A binder for this site on the SprT-like domain-containing protein from Acidobacteriota faces mixed chemistry. The largely helical surface sets a bulky tryptophan and small alanines beside glutamate, glutamine and arginine. Covering the nonpolar parts can pay, but polar groups that lose their water generally need new partners.

Target sequence: MLVTVRHQAQAILRAAGWDLRPCPIVWSPRMSRCAGLFVVEKDRRGVWHPEIRLSIPLLRRRDRAWPVQVCGCHCRTPEEVVRRILEHELIHYKLWAEGVDFGHTDRFRQLAWEAFQHSAITHGIGHEEP

Starting nanobody (VHH): QVQLVESGGGLVQAGGSLRLSCAASGYISGLKNMGWYRQAPGKERELVAGISVYSSRTYYADSVKGRFTISRDNAKNTVYLQMNSLKPEDTAVYYCAATRESPGITTYWGQGTQVTVSS

This is the structural model for those sequences.
């Protein structure tokens, strides 16, 4: 049975002990430079909305040589790749939800290592995410 | 509760080496990561290097990559930081830290050991 990325994100947040529900997560068929993005967009009422975008071209490949490094982690399956990308984007979301700098700060790096044992802040597939 | 005891700090000339040790004792079941943070006067504490308790994965801050090596002796629950090619900007109090598996992240800290690198 396929576990949805929303269910994966919920499990990730719970395991990290972060008191958040997942923001919207969408698959993007035209996103070919970055494996994942965390974006915040303003609606017509001036309200900011967070969203995680996942690359179909980079994350649903079947012709990849394995293992692959993602966020400094050795991944052996597409599911492991998606999990590592989700973990990375969820750190951006947590920091944004806390109202602090949600870029690749020292706090980002510390959370990535402490919660998920990520040893790199780059995805390691596609171009470096902003 | 976890007790972390650091050793190996001291004064060294630039270009020199030091090896820090951190022994963990007490309720160590469920520890997830161990590692080293440092804090220079007037600066925030920063993560320097980390090692997973259950795997061989490691983390290094960019400023220390290629110069510092973290390792772990599983039998002794001890983590080491080999610091080579030391620079004056490495001068700081170095703290051993350990994190416990969930719910949430709990971090235990050692008392710190001073590392001073003279030019």
């Amino acid at each position: 049975m396929l576990v949805t990325v929303r269910h994966q994100a919920q499990a990730i947040l719970r395991a990290a002990g972060w008191d958040l529900r997942p923001c919207p997560i969408v698959w993007s068929p035209r996103m070919s430079r970055c494996a994942g993005l965390f974006v915040v967009e303003k609606d017509r009422r001036g309200v900011w909305h967070p969203e995680i975008r996942l690359s179909i071209p980079l994350l649903r490949r079947r012709d990849r040589a394995w293992p692959v490094q993602v966020c400094g982690c050795h991944c052996r399956t597409p599911e492991e790749v998606v999990r590592r990308i989700l973990e990375h984007e969820l750190i951006h979301y947590k920091l944004w939800a806390e109202g602090v700098d949600f870029g690749h700060t020292d706090r980002f790096r510390q959370l990535a290592w402490e919660a998920f044992q990520h040893s790199a802040i780059t995805h390691g597939i596609g171009h470096e995410e902003p | 509760q976890v007790q972390l005891v650091e050793s190996g700090g001291g004064l060294v000339q630039a270009g020199g080496s030091l090896r820090l040790s951190c022994a963990a004792s007490g309720y160590i079941s469920g520890l997830k990561n161990m590692g080293w943070y440092r804090q220079a006067p007037g600066k925030e504490r920063e993560l320097v290097a980390g090692i997973s308790v259950y795997s061989s994965r490691t983390y290094y801050a960019d400023s220390v990559k290629g110069r510092f090596t973290i390792s772990r002796d599983n039998a002794k629950n001890t983590v080491y930081l080999q610091m080579n090619s030391l620079k004056p900007e490495d001068t700081a109090v170095y703290y051993c830290a350990a994190t416990r598996e969930s719910p949430g992240i709990t971090t235990y800290w050692g008392q710190g050991t001073q590392v001073t690198v003279s030019s």

All structures and binding effects described here were computed, not measured. Residues are numbered sequentially along each chain, not by an antibody scheme. Each trial edited the best design so far, called the reference.

## Trial 1: CDR2 and CDR3

Tyrosine in place of Gly50, glutamate in place of Thr58 and asparagine in place of Gly104 made a much poorer predicted binder. The variant had no reliable pose, so its contacts could not be read. Both glycines had only grazed the target, Gly50 at Trp113 and Gly104 at Ala15 to Gly17, and may have had little room for side chains.

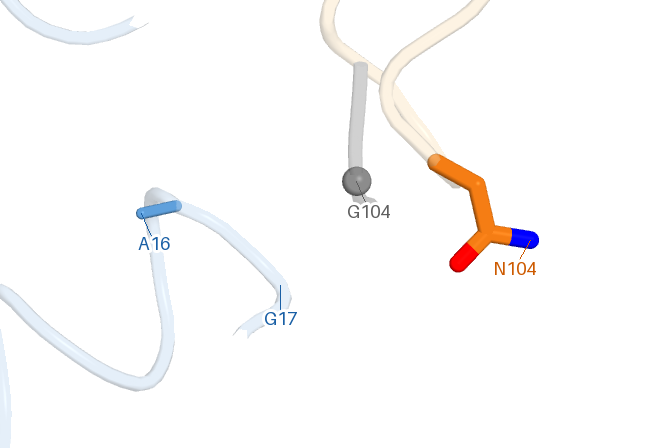
Asparagine in place of Gly104, overlaid on the reference pose near target Ala16 and Gly17, with the old residue gray, the new one orange and the target blue. These views use one predicted model apiece and draw its polar contacts as dashes; the text goes by what most predictions agree on, which may be fewer bonds.

## Trial 2: all three loops

With proline in place of Asn33, asparagine in place of Arg57 and methionine in place of Ile105, the nanobody was a poorer predicted binder. Asn33 had hydrogen-bonded to the target's Gln117 and the backbone of Trp113 and Glu114, while Arg57 also bonded to Gln117. Changing both may have disturbed too much of that network, though no dependable pose showed this.

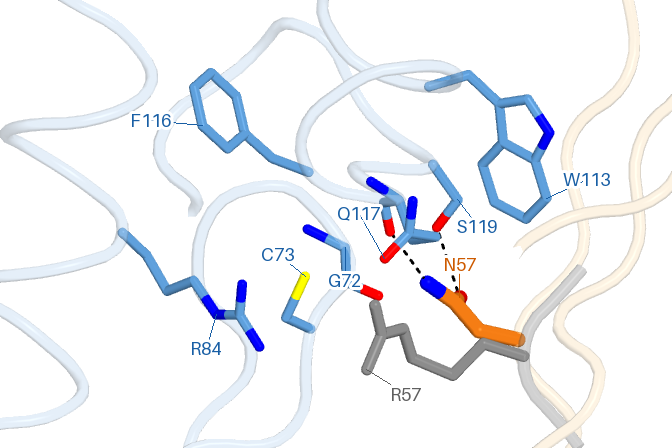
Asparagine in place of Arg57, with target residues including Arg84, Trp113 and Gln117.

## Trial 3: CDR1 and CDR3

Aspartate in place of Asn33 and threonine in place of Ser102 gave a poorer predicted binder. Its placement was uncertain. Ser102 had lacked a steady contact, which points tentatively to the aspartate: it cannot donate asparagine's hydrogen bonds, and it would bring negative charge near the target's Glu114.

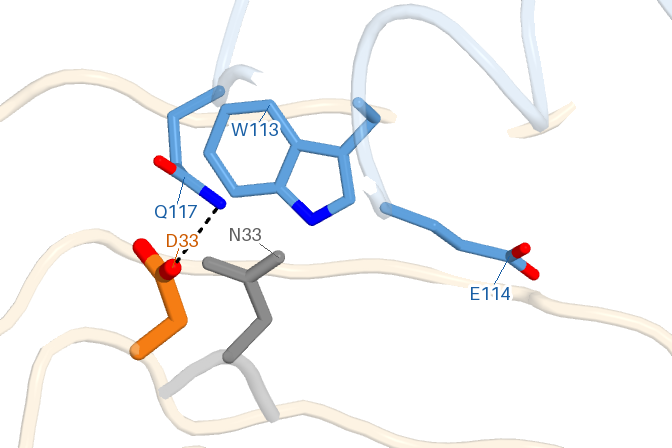
Aspartate in place of Asn33, beside target Trp113, Glu114 and Gln117.

## Trial 4: CDR1 and CDR2

Methionine in place of Asn33, isoleucine in place of both Gly50 and Tyr59, and aspartate in place of Arg57 produced a much poorer predicted binder. Tyr59 had rested against the target's Trp113 and Ser119, so its ring was removed along with the hydrogen-bonding side chains at 33 and 57. With no credible pose, the damage could not be apportioned.

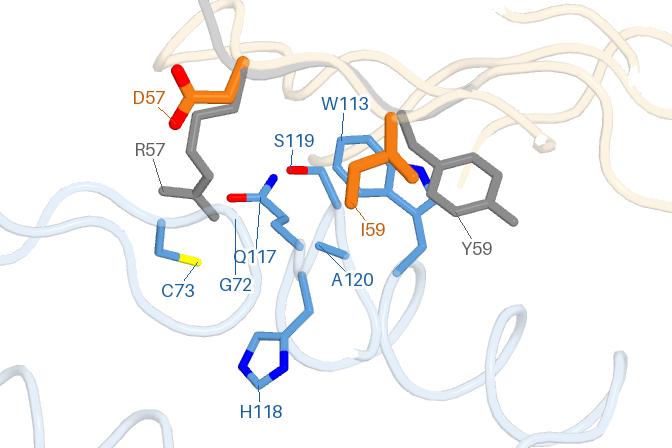
Aspartate in place of Arg57 and isoleucine in place of Tyr59, overlaid on the reference pose near target Trp113, Gln117 and Ser119.

## Trial 5: CDR1 and CDR2

The variant with methionine in place of Lys32 and asparagine in place of Ile51 was a much poorer predicted binder. It could not be placed reliably. Methionine cannot make Lys32's hydrogen bond to the backbone of target Ala115. Ile51 had hardly met the target, but this position usually faces the nanobody's core, where a polar group could be costly.

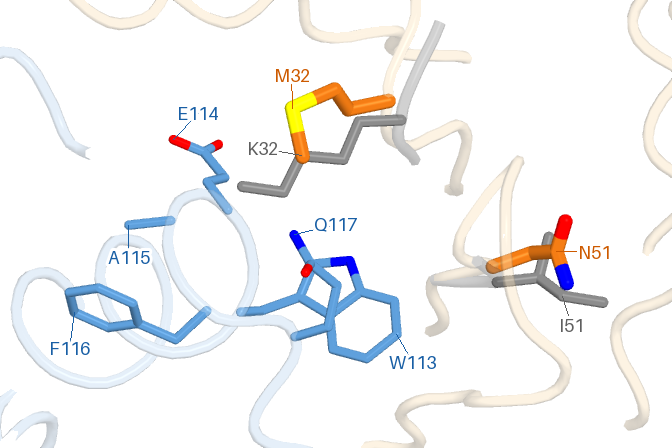
Methionine in place of Lys32 and asparagine in place of Ile51, with target Trp113 to Gln117.

## Trial 6: CDR2

Proline in place of Ile51 and valine in place of Tyr59 left a much poorer predicted binder. No convincing complex emerged. Proline may have distorted the strand leading into CDR2, and valine probably could not cover target Trp113 as the tyrosine had.

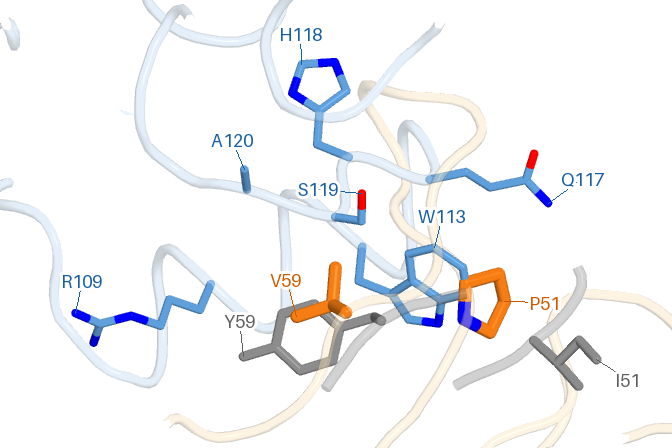
Valine in place of Tyr59 and proline in place of Ile51, overlaid on the reference pose near target Arg109, Trp113 and Ser119.

## Trial 7: CDR1 and CDR3

Leucine in place of both Asn33 and Glu101 made a better predicted binder, which replaced the starting design as the reference. Leu33 gave up the asparagine's hydrogen bonds and lay against target Trp113, Glu114 and Gln117. Leu101 brushed Ala15, Glu114 and Gln117, where the glutamate had made no steady contact.

The binder's Lys32 and Ser52 also lost hydrogen bonds, while the backbone of Leu47 gained one to target Gln110. Nonpolar packing, or removing an acid near target Glu114, may have outweighed the losses.

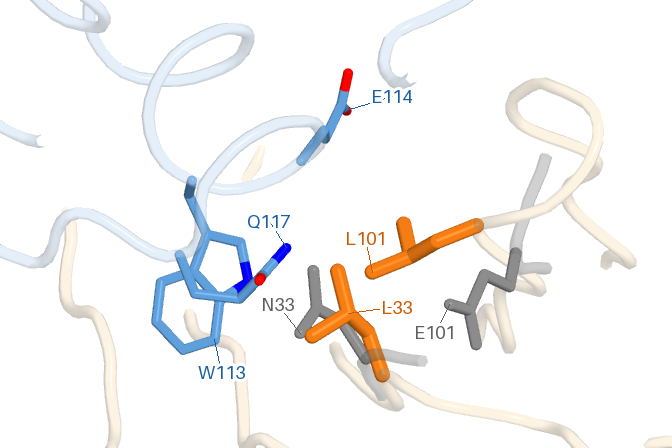
Leucine in place of Asn33 and Glu101, with target Trp113, Glu114 and Gln117.

## Trial 8: CDR2 and CDR3

Alanine in place of Ser52, proline in place of Ser56, asparagine in place of Arg57 and leucine in place of Ile105 gave a comparable predicted binder, and the reference stayed. Asn57 kept the hydrogen bond to the backbone of target Gln117 and added packing against Trp113, so that bond did not require arginine. Leu105 lost the isoleucine's hold on target Ala115, while contacts at 52 and 56 were unchanged. Small gains and losses may have cancelled.

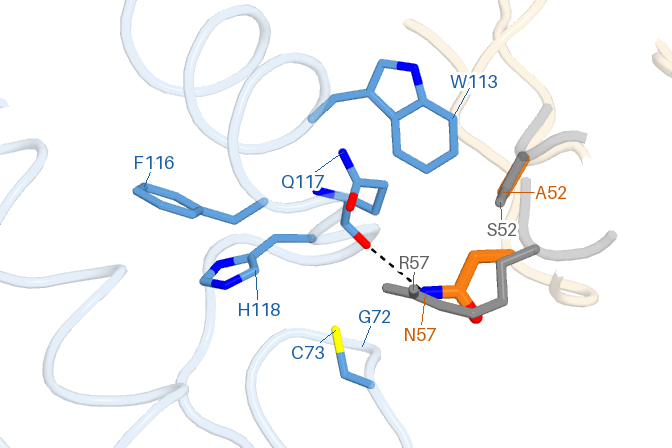
Asparagine in place of Arg57 and alanine in place of Ser52, near target Gly72, Trp113 and Gln117.

## Trial 9: CDR2

A much poorer predicted binder came from asparagine in place of Gly50 and lysine in place of Tyr59. In the reference, Tyr59 leaned on target Arg109 and Trp113. Lysine would replace that ring with a positive charge near the arginine, and asparagine might crowd the tryptophan, but the pose was too uncertain to confirm either.

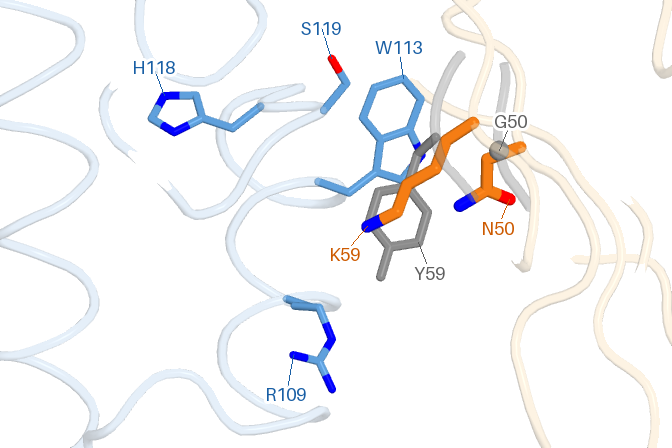
Lysine in place of Tyr59 and asparagine in place of Gly50, near target Arg109 and Trp113.

## Trial 10: CDR2 and CDR3

Serine in place of Gly50, valine in place of Tyr59 and asparagine in place of Gly104 yielded a much poorer predicted binder. It lacked a trustworthy pose. Serine adds little bulk and valine no charge, so losing the ring beside target Trp113 may have been enough, although either glycine could also have mattered.

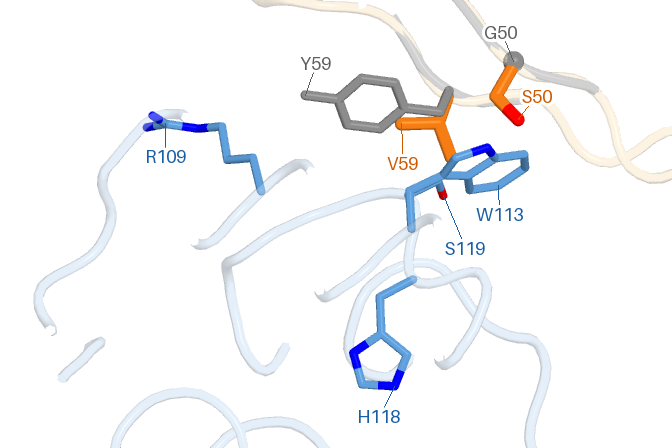
Valine in place of Tyr59 and serine in place of Gly50, overlaid on the reference pose near target Arg109 and Trp113.

## Trial 11: CDR2 and CDR3

With alanine in place of Ser52, isoleucine in place of Thr99 and glycine in place of Ser102, the design was a much better predicted binder and became the reference. Neither CDR3 residue had held a steady contact before. Now Ile99 packed against target Glu114, Gly102 grazed Ala15, and the unedited Gly104 formed a backbone-to-backbone hydrogen bond with Ala15.

Ala52 still only skimmed target Trp113, and the binder's Leu47 lost its hydrogen bond. The contacts suggest a better-seated CDR3, perhaps helped by glycine's flexibility, though no edit was tested alone.

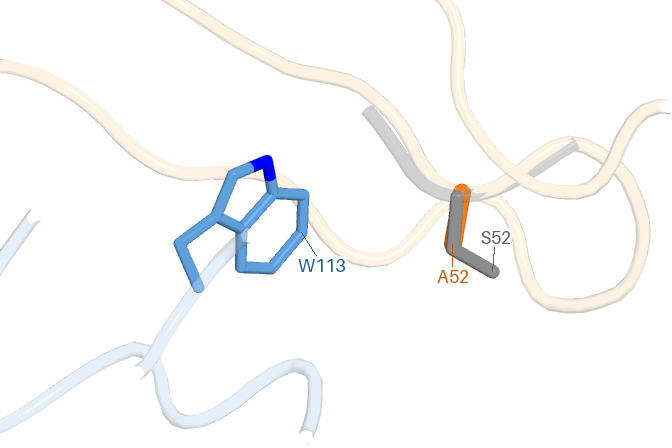
Alanine in place of Ser52, beside target Trp113.

## Trial 12: CDR1 and CDR3

Tyrosine in place of Leu33 and phenylalanine in place of Leu101 made a much poorer predicted binder. No reliable pose was found. Both leucines had been near target Glu114 and Gln117, and two rigid rings may have been too bulky for that shared space.

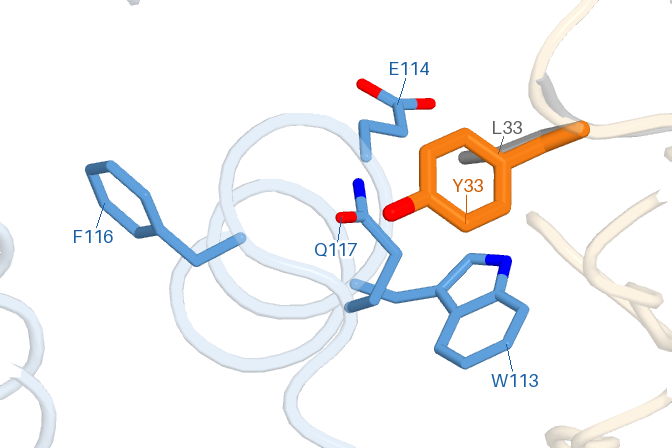
Tyrosine in place of Leu33, overlaid on the reference pose near target Trp113, Glu114 and Gln117.

## Trial 13: CDR1 and CDR3

Proline in place of Leu33 and tyrosine in place of Pro103 left an about equally good predicted binder, so neither was kept. Pro33 retained packing on target Trp113 and Gln117 but not Glu114, and Tyr103 only brushed Arg14 and Ala15. Elsewhere, the binder's Ala52 gained contact with Gln117, while Arg57 lost hydrogen bonds to Gly72 and Ser119 and approached the like-charged Arg84. Proline could evidently fit here, so its effect in trial 2 probably depended on the surrounding residues.

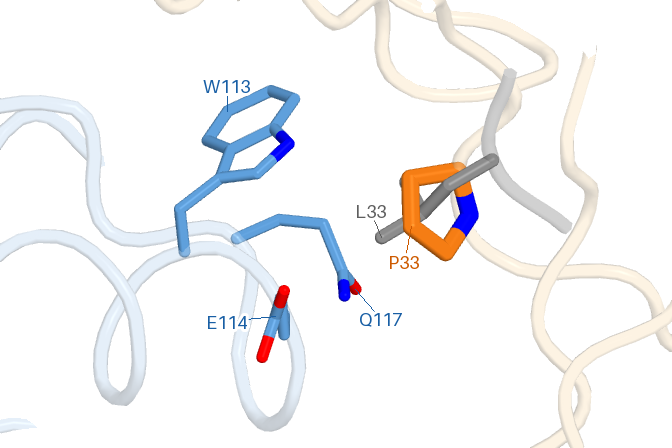
Proline in place of Leu33, with target Trp113, Glu114 and Gln117.

## Trial 14: CDR2 and CDR3

Tyrosine in place of Gly50, threonine in place of Ile99, asparagine in place of Leu101 and valine in place of Ile105 gave a much poorer predicted binder. Its position was unresolved. The CDR3 edits shrank or made polar the side chains facing target Glu114 and Ala115, plausibly weakening their packing, but crowding at 50 could also explain the result.

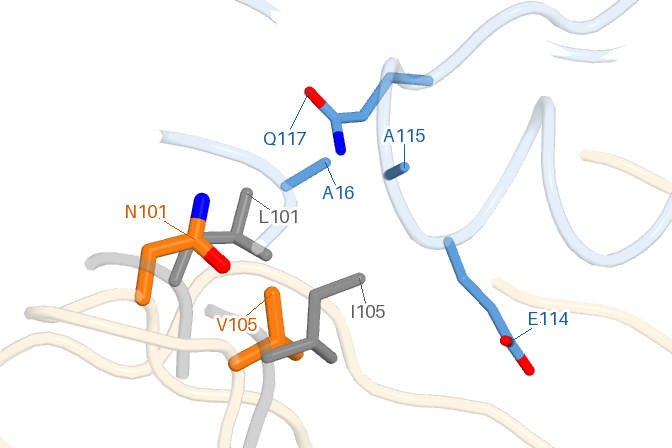
Valine in place of Ile105 and asparagine in place of Leu101, overlaid on the reference pose near target Ala16, Glu114 and Ala115.

## Trial 15: CDR2 and CDR3

The nanobody became a much poorer predicted binder with asparagine in place of Arg57, arginine in place of Tyr59 and isoleucine in place of Leu101. There was no dependable pose to inspect. Asn57 had been tolerated in trial 8, so suspicion falls more on Arg59, a positive charge beside target Arg109, though the isoleucine cannot be excluded.

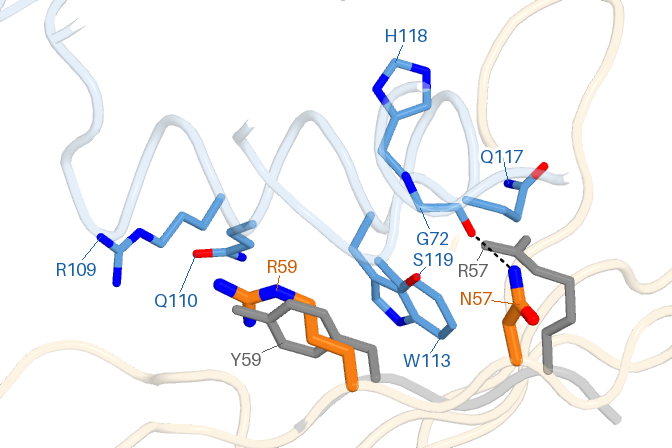
Asparagine in place of Arg57 and arginine in place of Tyr59, near target Arg109, Trp113 and Gln117.

## Trial 16: CDR2 and CDR3

Threonine in place of Gly50, lysine in place of Ile99, phenylalanine in place of Gly102 and valine in place of Ile105 resulted in a much poorer predicted binder. Lysine might seem a natural partner for target Glu114, but no settled pose supported that pairing. Replacing both isoleucines probably cost packing, and either glycine replacement could have caused crowding.

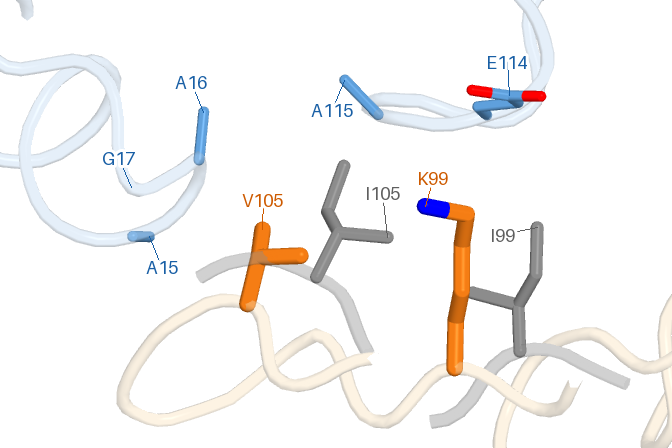
Valine in place of Ile105 and lysine in place of Ile99, near target Ala15, Glu114 and Ala115.

## Trial 17: all three loops

Aspartate in place of Lys32, proline in place of Leu33, asparagine in place of Arg57 and tyrosine in place of Pro103 made a better predicted binder, and all four were kept. Asp32 packed against target Gln117, where the lysine no longer had a steady contact. Pro33 preserved the leucine's contacts, and Tyr103 only grazed Ala15. Asn57 kept backbone hydrogen bonds to target Gly72 and Gln117, traded the bond to Ser119 for packing, and also met Trp113.

The binder's Ala52 gained packing on Gln117, and Leu101 on Ala15 and Ala16. Since Pro33 and Tyr103 together had been neutral, the edits at 32 and 57 probably made the difference, perhaps partly by keeping positive charge away from target Arg84.

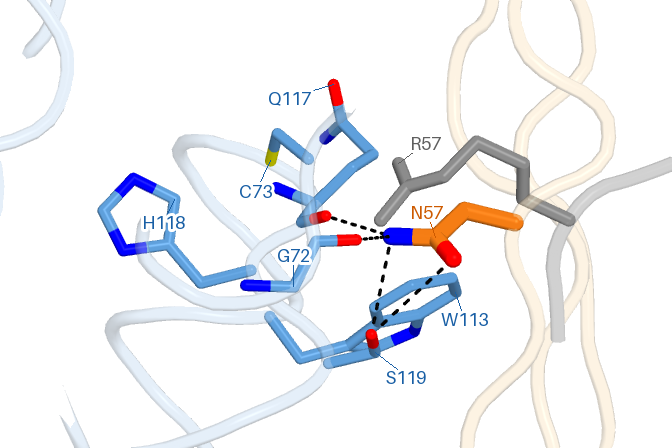
Asparagine in place of Arg57, with target Gly72, Trp113, Gln117 and Ser119.

## What the target wants

The best design combined the edits of trials 7, 11 and 17. It was a much better predicted binder than the start, with a confidently modelled interface.

Final sequence: QVQLVESGGGLVQAGGSLRLSCAASGYISGLDPMGWYRQAPGKERELVAGIAVYSSNTYYADSVKGRFTISRDNAKNTVYLQMNSLKPEDTAVYYCAAIRLGYGITTYWGQGTQVTVSS

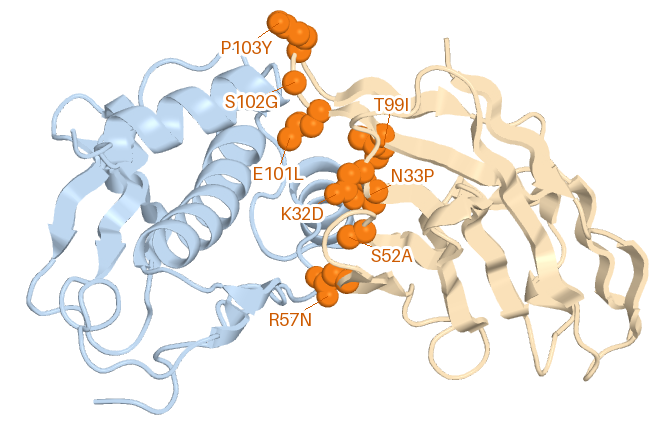
The whole final complex, with the target pale blue, the binder pale orange and side chains that differ from the start as orange spheres.

The predictions favor compact packing around the target's Trp113, Glu114 and Gln117. On the binder, that means proline or leucine at 33, tyrosine at 59, and asparagine at 57 to hydrogen-bond with target backbone, with Asp32 and Ala52 flanking Gln117. In the framework, Tyr37 hydrogen-bonded to target Glu114, Leu47 lay against Gln110 and Asp62 formed a salt bridge with Arg109, although these positions were never varied.

In CDR3, the predictions favor aliphatic side chains at 99, 101 and 105, covering target Glu114, Ala115, Ala15 and Ala16. They also favor glycines at 102 and 104, whose backbones both hydrogen-bonded to Ala15 in the final model.

They argue against adding a side chain at the binder's Gly50, replacing Ile51 or Tyr59, putting aspartate at 33, or placing aromatic rings at both 33 and 101. Every variant that did so was a poorer predicted binder, but each carried several edits, so these cautions are firmer for the combinations than for any single residue.